User: The target is a helix-turn-helix domain-containing protein from Streptomycetaceae, possibly just one domain of it, and the binder is a nanobody.

Target: MKAARQATVDEVLSSAEVCKQYPLFRNPQALAELRWRGTGPDYIKTHPGRSGRVYYRRSAIERWLDERTVSGGAAA

Starting design: QLQLVESGGGLVQAGGSMRLSCAASGSIIGYIMGWHRQAPGKQRELVAAIIYDGTKYDDSVKGRFTISRDNTKNTVYLQMNSLKVEDTAVYYCARFDPDTDDYDYWGQGTQVTVSS

Modelled complex:
């Protein structure tokens, strides 16, 4: 029951929430692989080292998608 | 509660080969799995990691070690070739937790000793 109204706040999402809202990310391990390779969206690490948890701002996901968006006319 | 059990360690002469196994009590399909090692007086370090179709290796073992998995057996392997004395360590299998970017389940480890 996610509210369908436009949110004005830049949501902070767990990896599971990202995968649910952006199915191109198959599972949280796929996001981790992107972080591991250095090619994924910017992310938040709440504490350095092993005790910190990973989150994403929605805007970071959207920016990453925008950077990878190919113009529909680019093949001309 | 996932349990990981390493096996296959022992004594081997330099230049030799050894295969380590990590049996999981539950599904590891879709998880990054890693082999780590801890040599005497050193911190535990990642040696190799495997996800669905990708692998990553520490530079010190690249070309000599191969990580693989058998999903039908819930088992991860580390084939170690051209072993060196400096490979002597306790080897641990671990499952990666993508929510913390760290490993959350560890085996008890298996000793690998490489003699010259």
């Amino acid at each position: 029951m996610k509210a369908a109204r436009q949110a004005t706040v830049d949501e902070v999402l767990s990896s599971a929430e990202v995968c649910k809202q952006y199915p191109l990310f198959r599972n949280p391990q796929a996001l981790a692989e992107l972080r591991w390779r250095g090619t994924g969206p910017d992310y938040i690490k709440t504490h350095p080292g092993r005790s910190g948890r990973v989150y994403y701002r929605r805007s970071a996901i959207e920016r990453w998608l925008d950077e990878r968006t190919v113009s529909g006319g680019a093949a001309a | 509660q996932l349990q990981l059990v390493e096996s296959g360690g022992g004594l081997v002469q330099a230049g030799g080969s050894m295969r380590l196994s990590c049996a999981a009590s539950g599904s590891i399909i879709g998880y990054i799995m890693g082999w780590h090692r801890q040599a005497p007086g050193k911190q535990r370090e990642l040696v190799a990691a495997i996800i669905y179709d990708g692998t990553k290796y520490d530079d010190s073992v690249k070309g000599r070690f191969t990580i693989s998995r058998d999903n039908t057996k819930n088992t991860v392997y580390l084939q170690m070739n051209s072993l060196k004395v400096e490979d002597t360590a306790v080897y641990y299998c671990a499952r990666f937790d993508p929510d913390t970017d760290d490993y959350d389940y560890w085996g008890q480890g298996t000793q690998v000793t490489v003699s010259s």

How does this design sit on the target?

Reply: Every structure and outcome here is computed, and none comes from a binding experiment. Numbering is sequential along each chain, with no antibody scheme.

The binder's CDR1 loop meets target Gln29 through Tyr31 and Ile32. In CDR2, Ala49 and Lys56 rest against target Trp36, while Ile51 and Asp53 lie beside target Glu33, the aspartate bringing like charges together. CDR3 faces a basic region: its Asp99 and Asp101 form salt bridges with target Arg53 and Arg35 respectively, and its Asp102 touches target Arg50. That loop's backbone also hydrogen-bonds to target Gln29, Arg35, Lys45 and Val54.

User: What does Ile51Ala + Asp102Glu do to the binder?

Reply: The predicted effect is positive, and this variant becomes the incumbent, the design that further changes build on. Ala51 retains the contact with target Glu33 and adds target Trp36. The longer Glu102 stays against target Arg50 and reaches the backbone of target Gly49 with a hydrogen bond. Binder Tyr52 and Lys56 gain hydrogen bonds to target Glu33 and Trp36, and binder Asp104 meets target Arg50. A smaller residue may let CDR2 settle closer, though either change could be responsible.

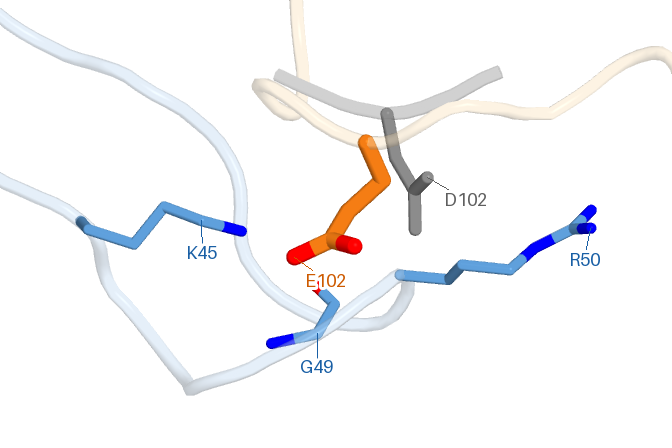
Asp102Glu beside target Lys45, Gly49 and Arg50, with the old side chain gray, the new one orange and target residues blue. The close-ups each come from a single predicted structure, whose polar contacts are dashed; the text follows the consensus of the predictions, so the two can differ.

User: What about Gly30Arg + Asp101Gln?

Reply: It is predicted to diminish binding sharply, leaving no reliable pose. Gly30 only grazes target Gln29, whereas Asp101 pairs with target Arg35. Neutral glutamine cannot keep that salt bridge, a plausible cause, although the bulky arginine may contribute.

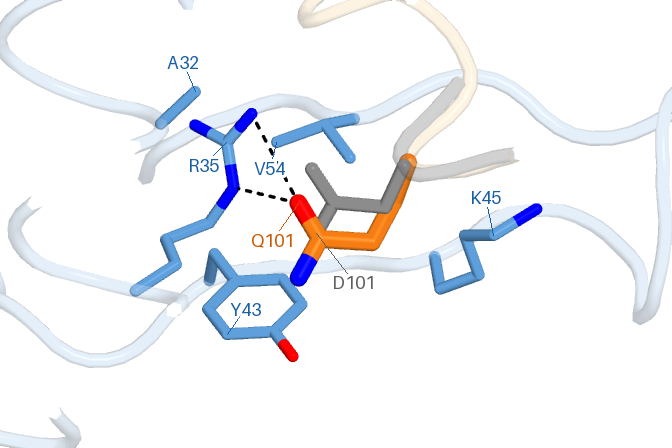
Asp101Gln with target Arg35, Tyr43 and Val54.

User: And Tyr52Asp + Asp99Leu?

Reply: The predicted effect is neutral, so the incumbent stays. Position 52 keeps its backbone hydrogen bond to target Glu33 despite now sharing its charge, and Leu99 keeps the backbone pairing with target Val54. Main-chain contacts can survive a side-chain swap, which may explain the tolerance.

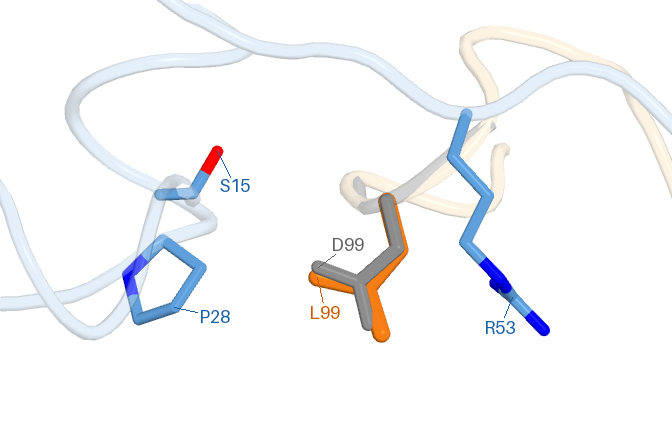
Asp99Leu with target Ser15, Pro28 and Arg53.

User: How does Asp101Thr + Glu102Arg fare?

Reply: The predicted effect is strongly negative, and the binder cannot be placed with confidence. The acids facing target Arg35 and Arg50 both disappear, and one becomes a positive charge, which this basic patch probably repels.

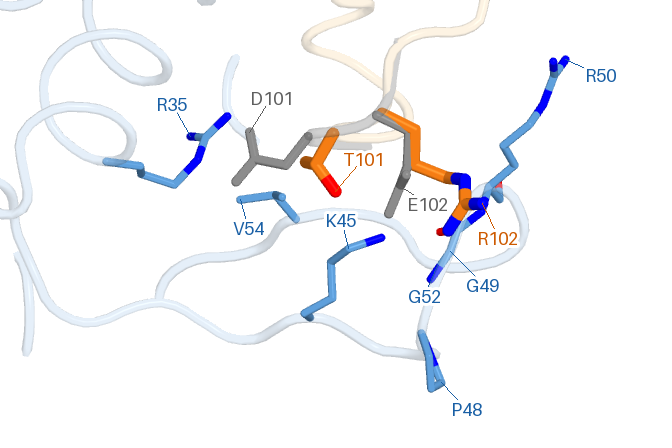
Asp101Thr + Glu102Arg laid onto the incumbent's pose, with target Arg35, Gly49 and Arg50.

User: What happens with Gly30Asp + Glu102Asp?

Reply: This pair is predicted to diminish binding. Asp30 only brushes target Asn27 and Gln29. Asp102 still touches target Arg50 but loses the hydrogen bond to target Gly49, and binder Asp104 leaves that arginine. Position 102 keeps its charge, so shorter reach may be the problem.

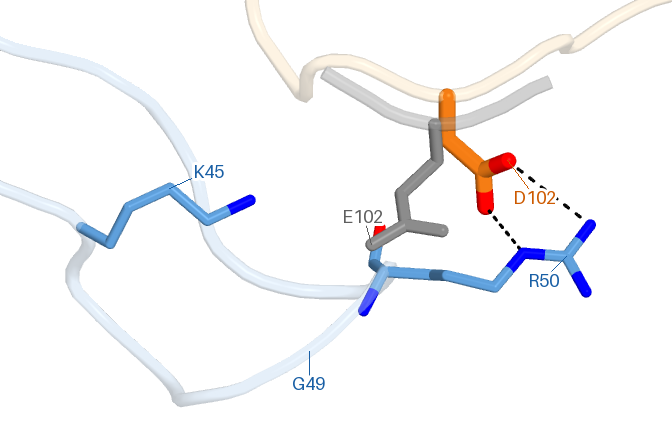
Glu102Asp with target Lys45, Gly49 and Arg50.

User: And Ile32Trp + Asp99Val?

Reply: Its predicted effect is heavily negative, with no dependable pose. Ile32 fits against target Glu33 and Trp36, where tryptophan may be too large. Position 99 has accepted leucine, but valine branches closer to the backbone and could disturb the pairing with target Val54.

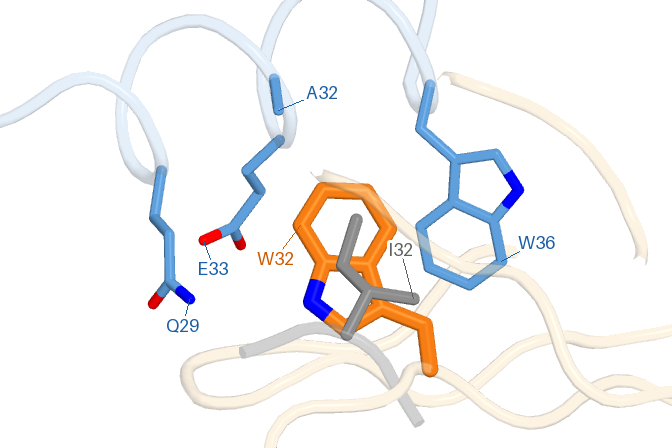
Ile32Trp with target Gln29, Ala32, Glu33 and Trp36.

User: What does Glu102Gln do alone?

Reply: It is predicted to diminish binding. Gln102 remains against target Arg50 but loses target Gly49, and binder Asp104 again leaves the arginine, while binder Ile32 picks up target Ala32. Glutamine has roughly glutamate's length without its charge, suggesting that the charge matters here.

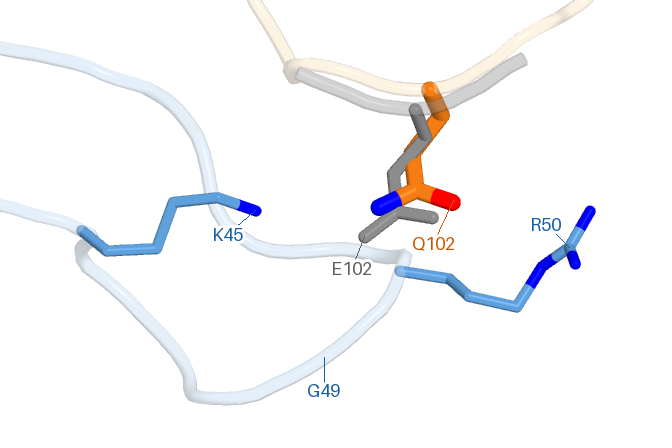
Glu102Gln with target Lys45, Gly49 and Arg50.

User: And Asp99Gln?

Reply: Predicted binding is essentially unchanged, and the incumbent keeps Asp99. Glutamine preserves the backbone pairing with target Val54 and lies against target Arg53, hydrogen-bonding to it. Binder Asp104 loses target Arg50 here too, so that loss alone need not mean a poorer design.

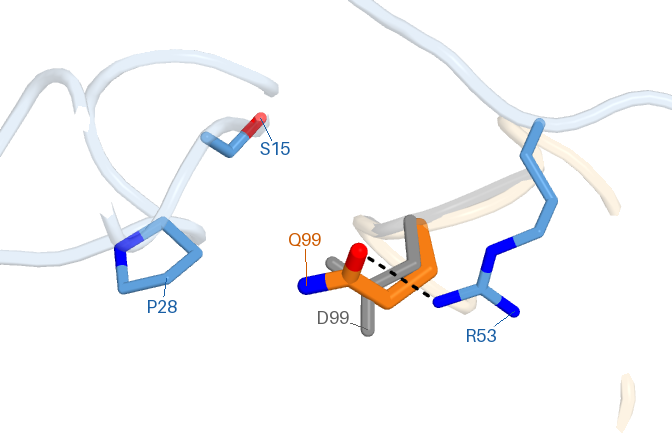
Asp99Gln with target Ser15, Pro28 and Arg53.

User: What about Thr100Glu + Glu102Tyr?

Reply: Together they are predicted to diminish binding greatly, and no trustworthy pose emerges. In the incumbent, Thr100 bonds through its backbone to target Lys45, and Glu102 sits against target Gly49 and Arg50. Replacing that acid with an aromatic ring is a likely cost, but the share due to Glu100 is unknown.

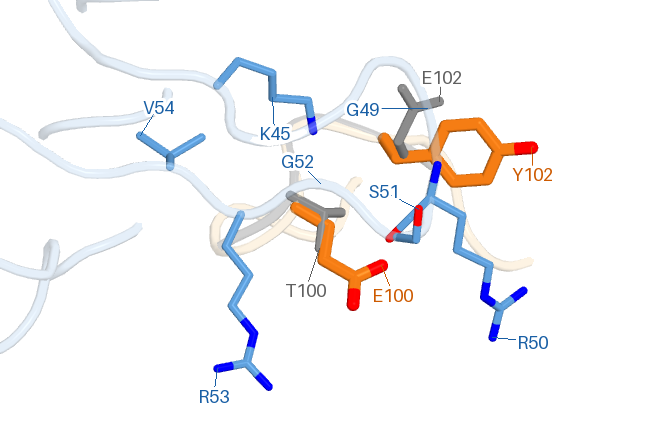
Thr100Glu + Glu102Tyr with target Lys45, Gly49, Arg50 and Arg53.

User: How does Ile32Leu + Lys56Val compare?

Reply: The predicted effect is negative. Leu32 keeps target Trp36 but loses target Glu33. Val56 also touches the tryptophan, yet lacks the amine with which lysine bonds to its backbone. Either loss could matter, and a new hydrogen bond from binder Tyr52 to target Arg26 apparently does not compensate.

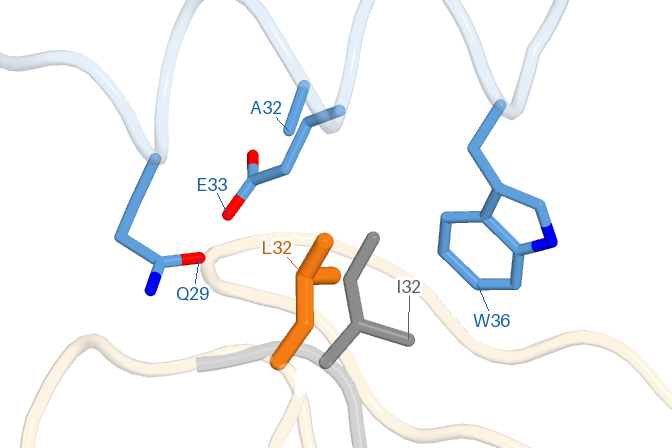
Ile32Leu with target Gln29, Ala32, Glu33 and Trp36.

User: And Thr100Gln?

Reply: That change is predicted to diminish binding. The backbone bond to target Lys45 persists, and glutamine adds contact with target Arg53. Farther away, binder Ile32 shifts from target Trp36 toward target Gln29 and Ala32. The local contacts do not explain the decline, though the binder may be sitting differently overall.

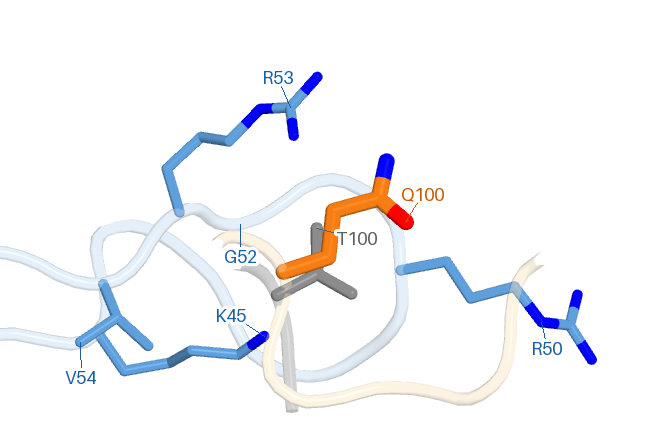
Thr100Gln with target Lys45, Arg50 and Arg53.

User: What comes of Tyr52Arg + Asp101Glu?

Reply: The predicted effect is negative. Glu101 preserves the salt bridge to target Arg35 and the contact with target Val54. Arg52 keeps the backbone bond to target Glu33 but brings a positive charge near target Arg26. Repulsion there is a reasonable suspect, although the longer acid might also shift CDR3.

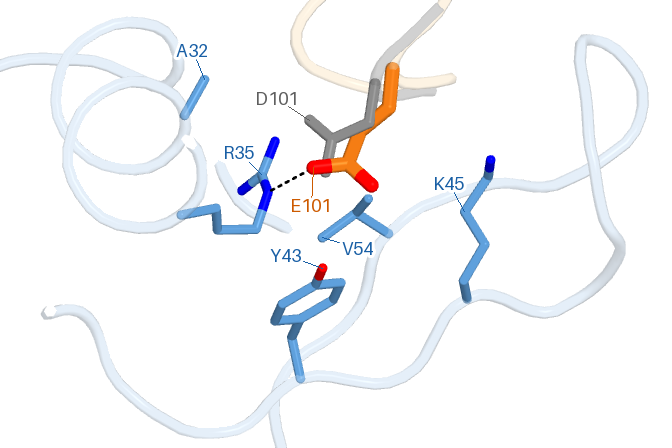
Asp101Glu with target Arg35, Tyr43 and Val54.

User: And Gly30Asp + Tyr52Pro?

Reply: This variant is predicted to boost binding and becomes the incumbent. Where glycine hardly reaches the target, Asp30 hydrogen-bonds to target Asn27 and rests on target Gln29. Pro52 trades the backbone bond to target Glu33 for packing against it. Asp30 makes little contact in the earlier variant containing Tyr52, so the rigid proline may help position it, but neither change can take sole credit.

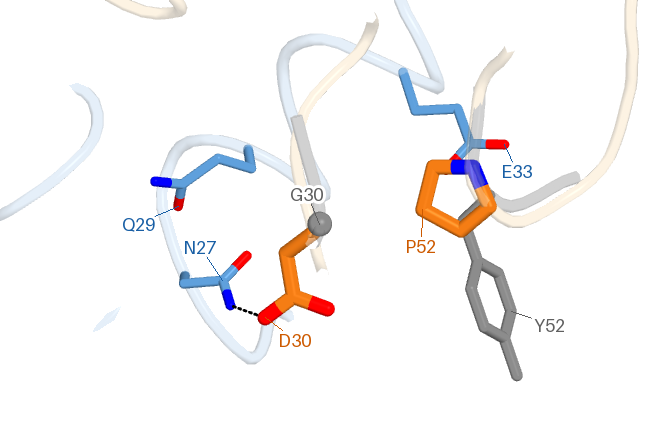
Gly30Asp + Tyr52Pro with target Asn27, Gln29 and Glu33.

User: From there, what does Asp99Glu + Thr100Gly do?

Reply: It is predicted to diminish binding severely, leaving the pose uncertain. In the incumbent, these positions make backbone bonds to target Val54 and Lys45. Since position 99 tolerates leucine and glutamine, suspicion leans toward glycine loosening the loop.

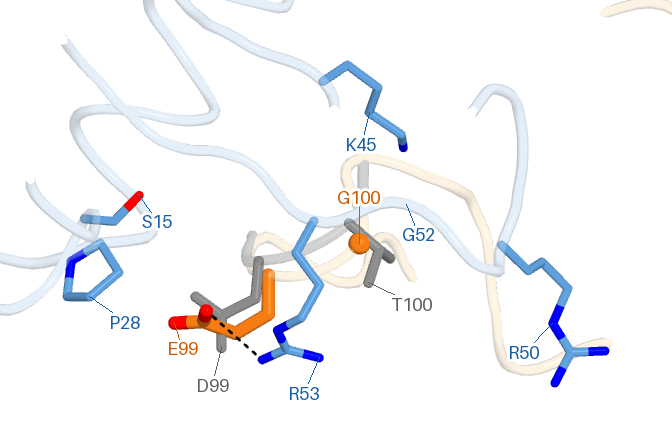
Asp99Glu + Thr100Gly with target Pro28, Lys45 and Arg53.

User: What about Ala51Phe + Asp101Gly?

Reply: The predicted effect is strongly negative, without a credible pose to inspect. Phenylalanine may crowd the space that Ala51 occupies against target Glu33 and Trp36, while glycine removes the acid paired with target Arg35. Either could be enough.

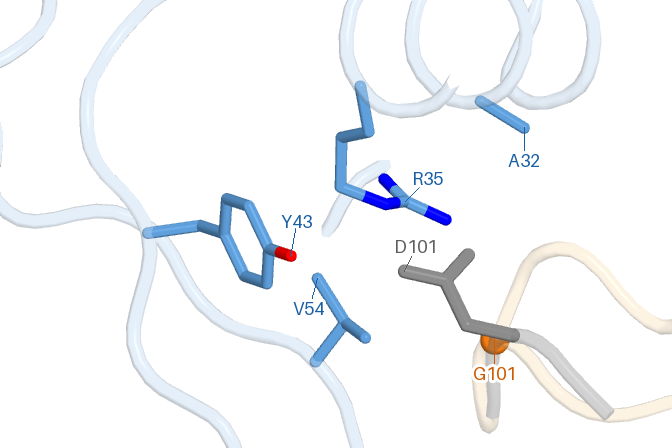
Asp101Gly with target Ala32, Arg35, Tyr43 and Val54.

User: And Pro52Arg?

Reply: Arginine here is predicted to diminish binding. It replaces proline's packing against target Glu33 with a backbone bond and again approaches the like-charged target Arg26. Binder Asp30 loses its hold on target Asn27 and Gln29, and binder Tyr31 loses its hydrogen bond to the latter. This supports the idea that position 52 influences how CDR1 sits.

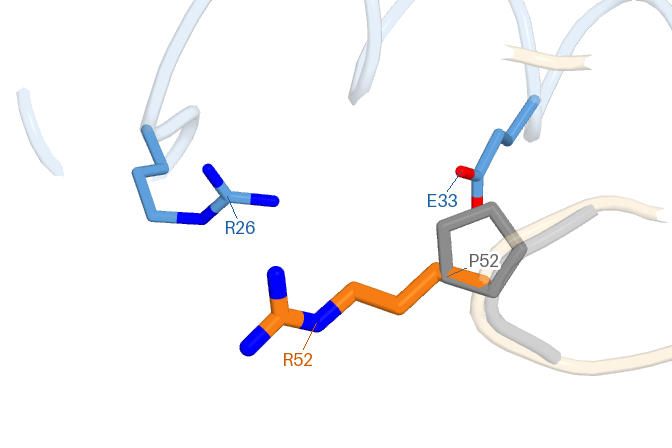
Pro52Arg with target Arg26 and Glu33.

User: How does Asp30Thr fare?

Reply: Its predicted effect is large and negative. Threonine loses the hydrogen bond to target Asn27 and merely skims target Gln29 and Glu33. Binder Tyr31 and Asp53 also lose their hydrogen bonds to those last residues. With Pro52 present, aspartate seems to anchor this edge of the interface in a way that a neutral, branched side chain does not.

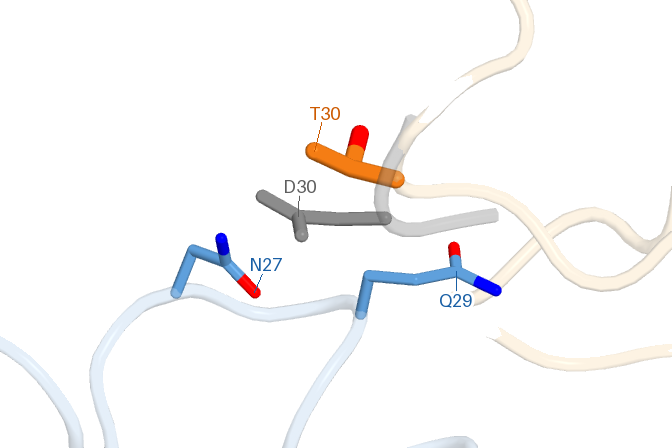
Asp30Thr with target Asn27 and Gln29.

User: And Ala49Glu?

Reply: The change is predicted to boost binding, so it joins the incumbent. Alanine simply touches target Trp36, while glutamate keeps that contact and adds a hydrogen bond, presumably to the indole NH. This appears to outweigh the lost contact between binder Phe96 and target Ala32.

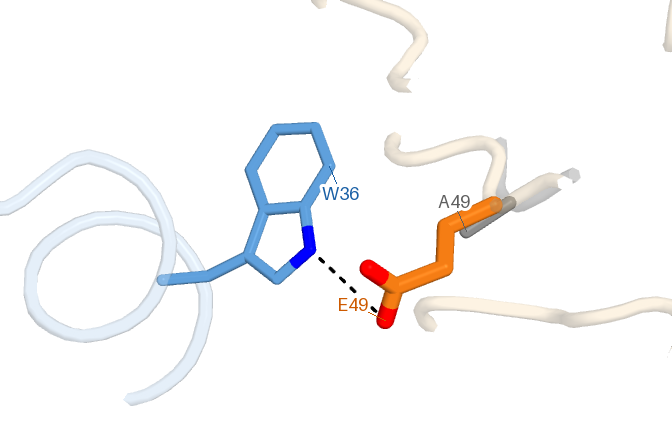
Ala49Glu with target Trp36.

User: What does Thr100Gly do alone?

Reply: It is predicted to diminish binding greatly, so Thr100 stays. The backbone bond to target Lys45 survives, and binder Asp101 even gains contact with target Val54, so the contacts do not account for the result. Threonine's branched side chain may hold the loop in shape better than either glycine or glutamine.

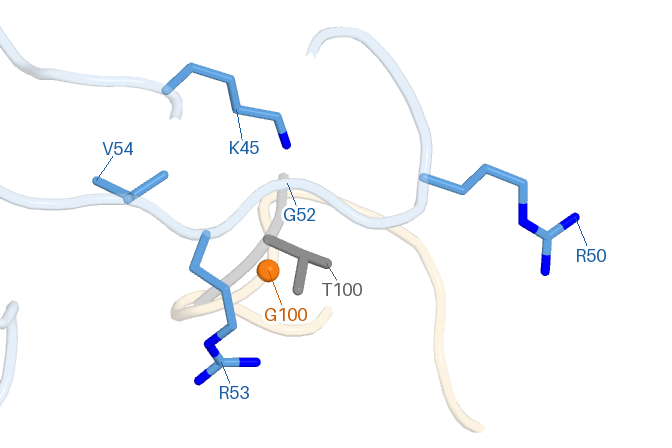
Thr100Gly with target Lys45, Arg53 and Val54.

User: Which design is best overall?

Reply: It is the incumbent carrying Gly30Asp + Ala49Glu + Ile51Ala + Tyr52Pro + Asp102Glu. The combination is predicted to boost binding greatly over the start, with a confidently modelled interface.

Final design: QLQLVESGGGLVQAGGSMRLSCAASGSIIDYIMGWHRQAPGKQRELVAEIAPDGTKYDDSVKGRFTISRDNTKNTVYLQMNSLKVEDTAVYYCARFDPDTDEYDYWGQGTQVTVSS

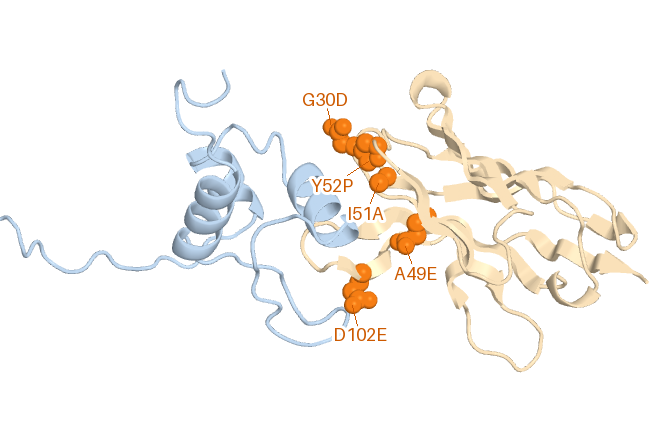
The whole final complex, with the target pale blue, the binder pale orange and side chains that differ from the start as orange spheres.

User: What does this target want from a binder?

Reply: The predictions favor an acidic CDR3 facing the target's arginines. Binder Asp101 pairs with target Arg35, Glu102 offers both reach and charge at target Gly49 and Arg50, and binder Asp104 bridges to that same Arg50. Binder positions 99 and 100 both bond through the backbone, but 99 accepts leucine or glutamine, while 100 prefers threonine.

Around target Glu33 and Trp36, they favor compact packing from binder Ile32, Ala51 and Pro52, with hydrogen bonds from binder Glu49 and Lys56. Alongside the proline, binder Asp30 suits target Asn27 and Gln29, and in the final design it forms a salt bridge with target Arg26.

In the binder, the predictions argue against arginine at 52, threonine at 30, glycine or glutamine at 100, and losing the charge at 102. Large aromatics at 32 or 51 and neutral residues at 101 also look unfavorable, though that evidence comes only from paired changes.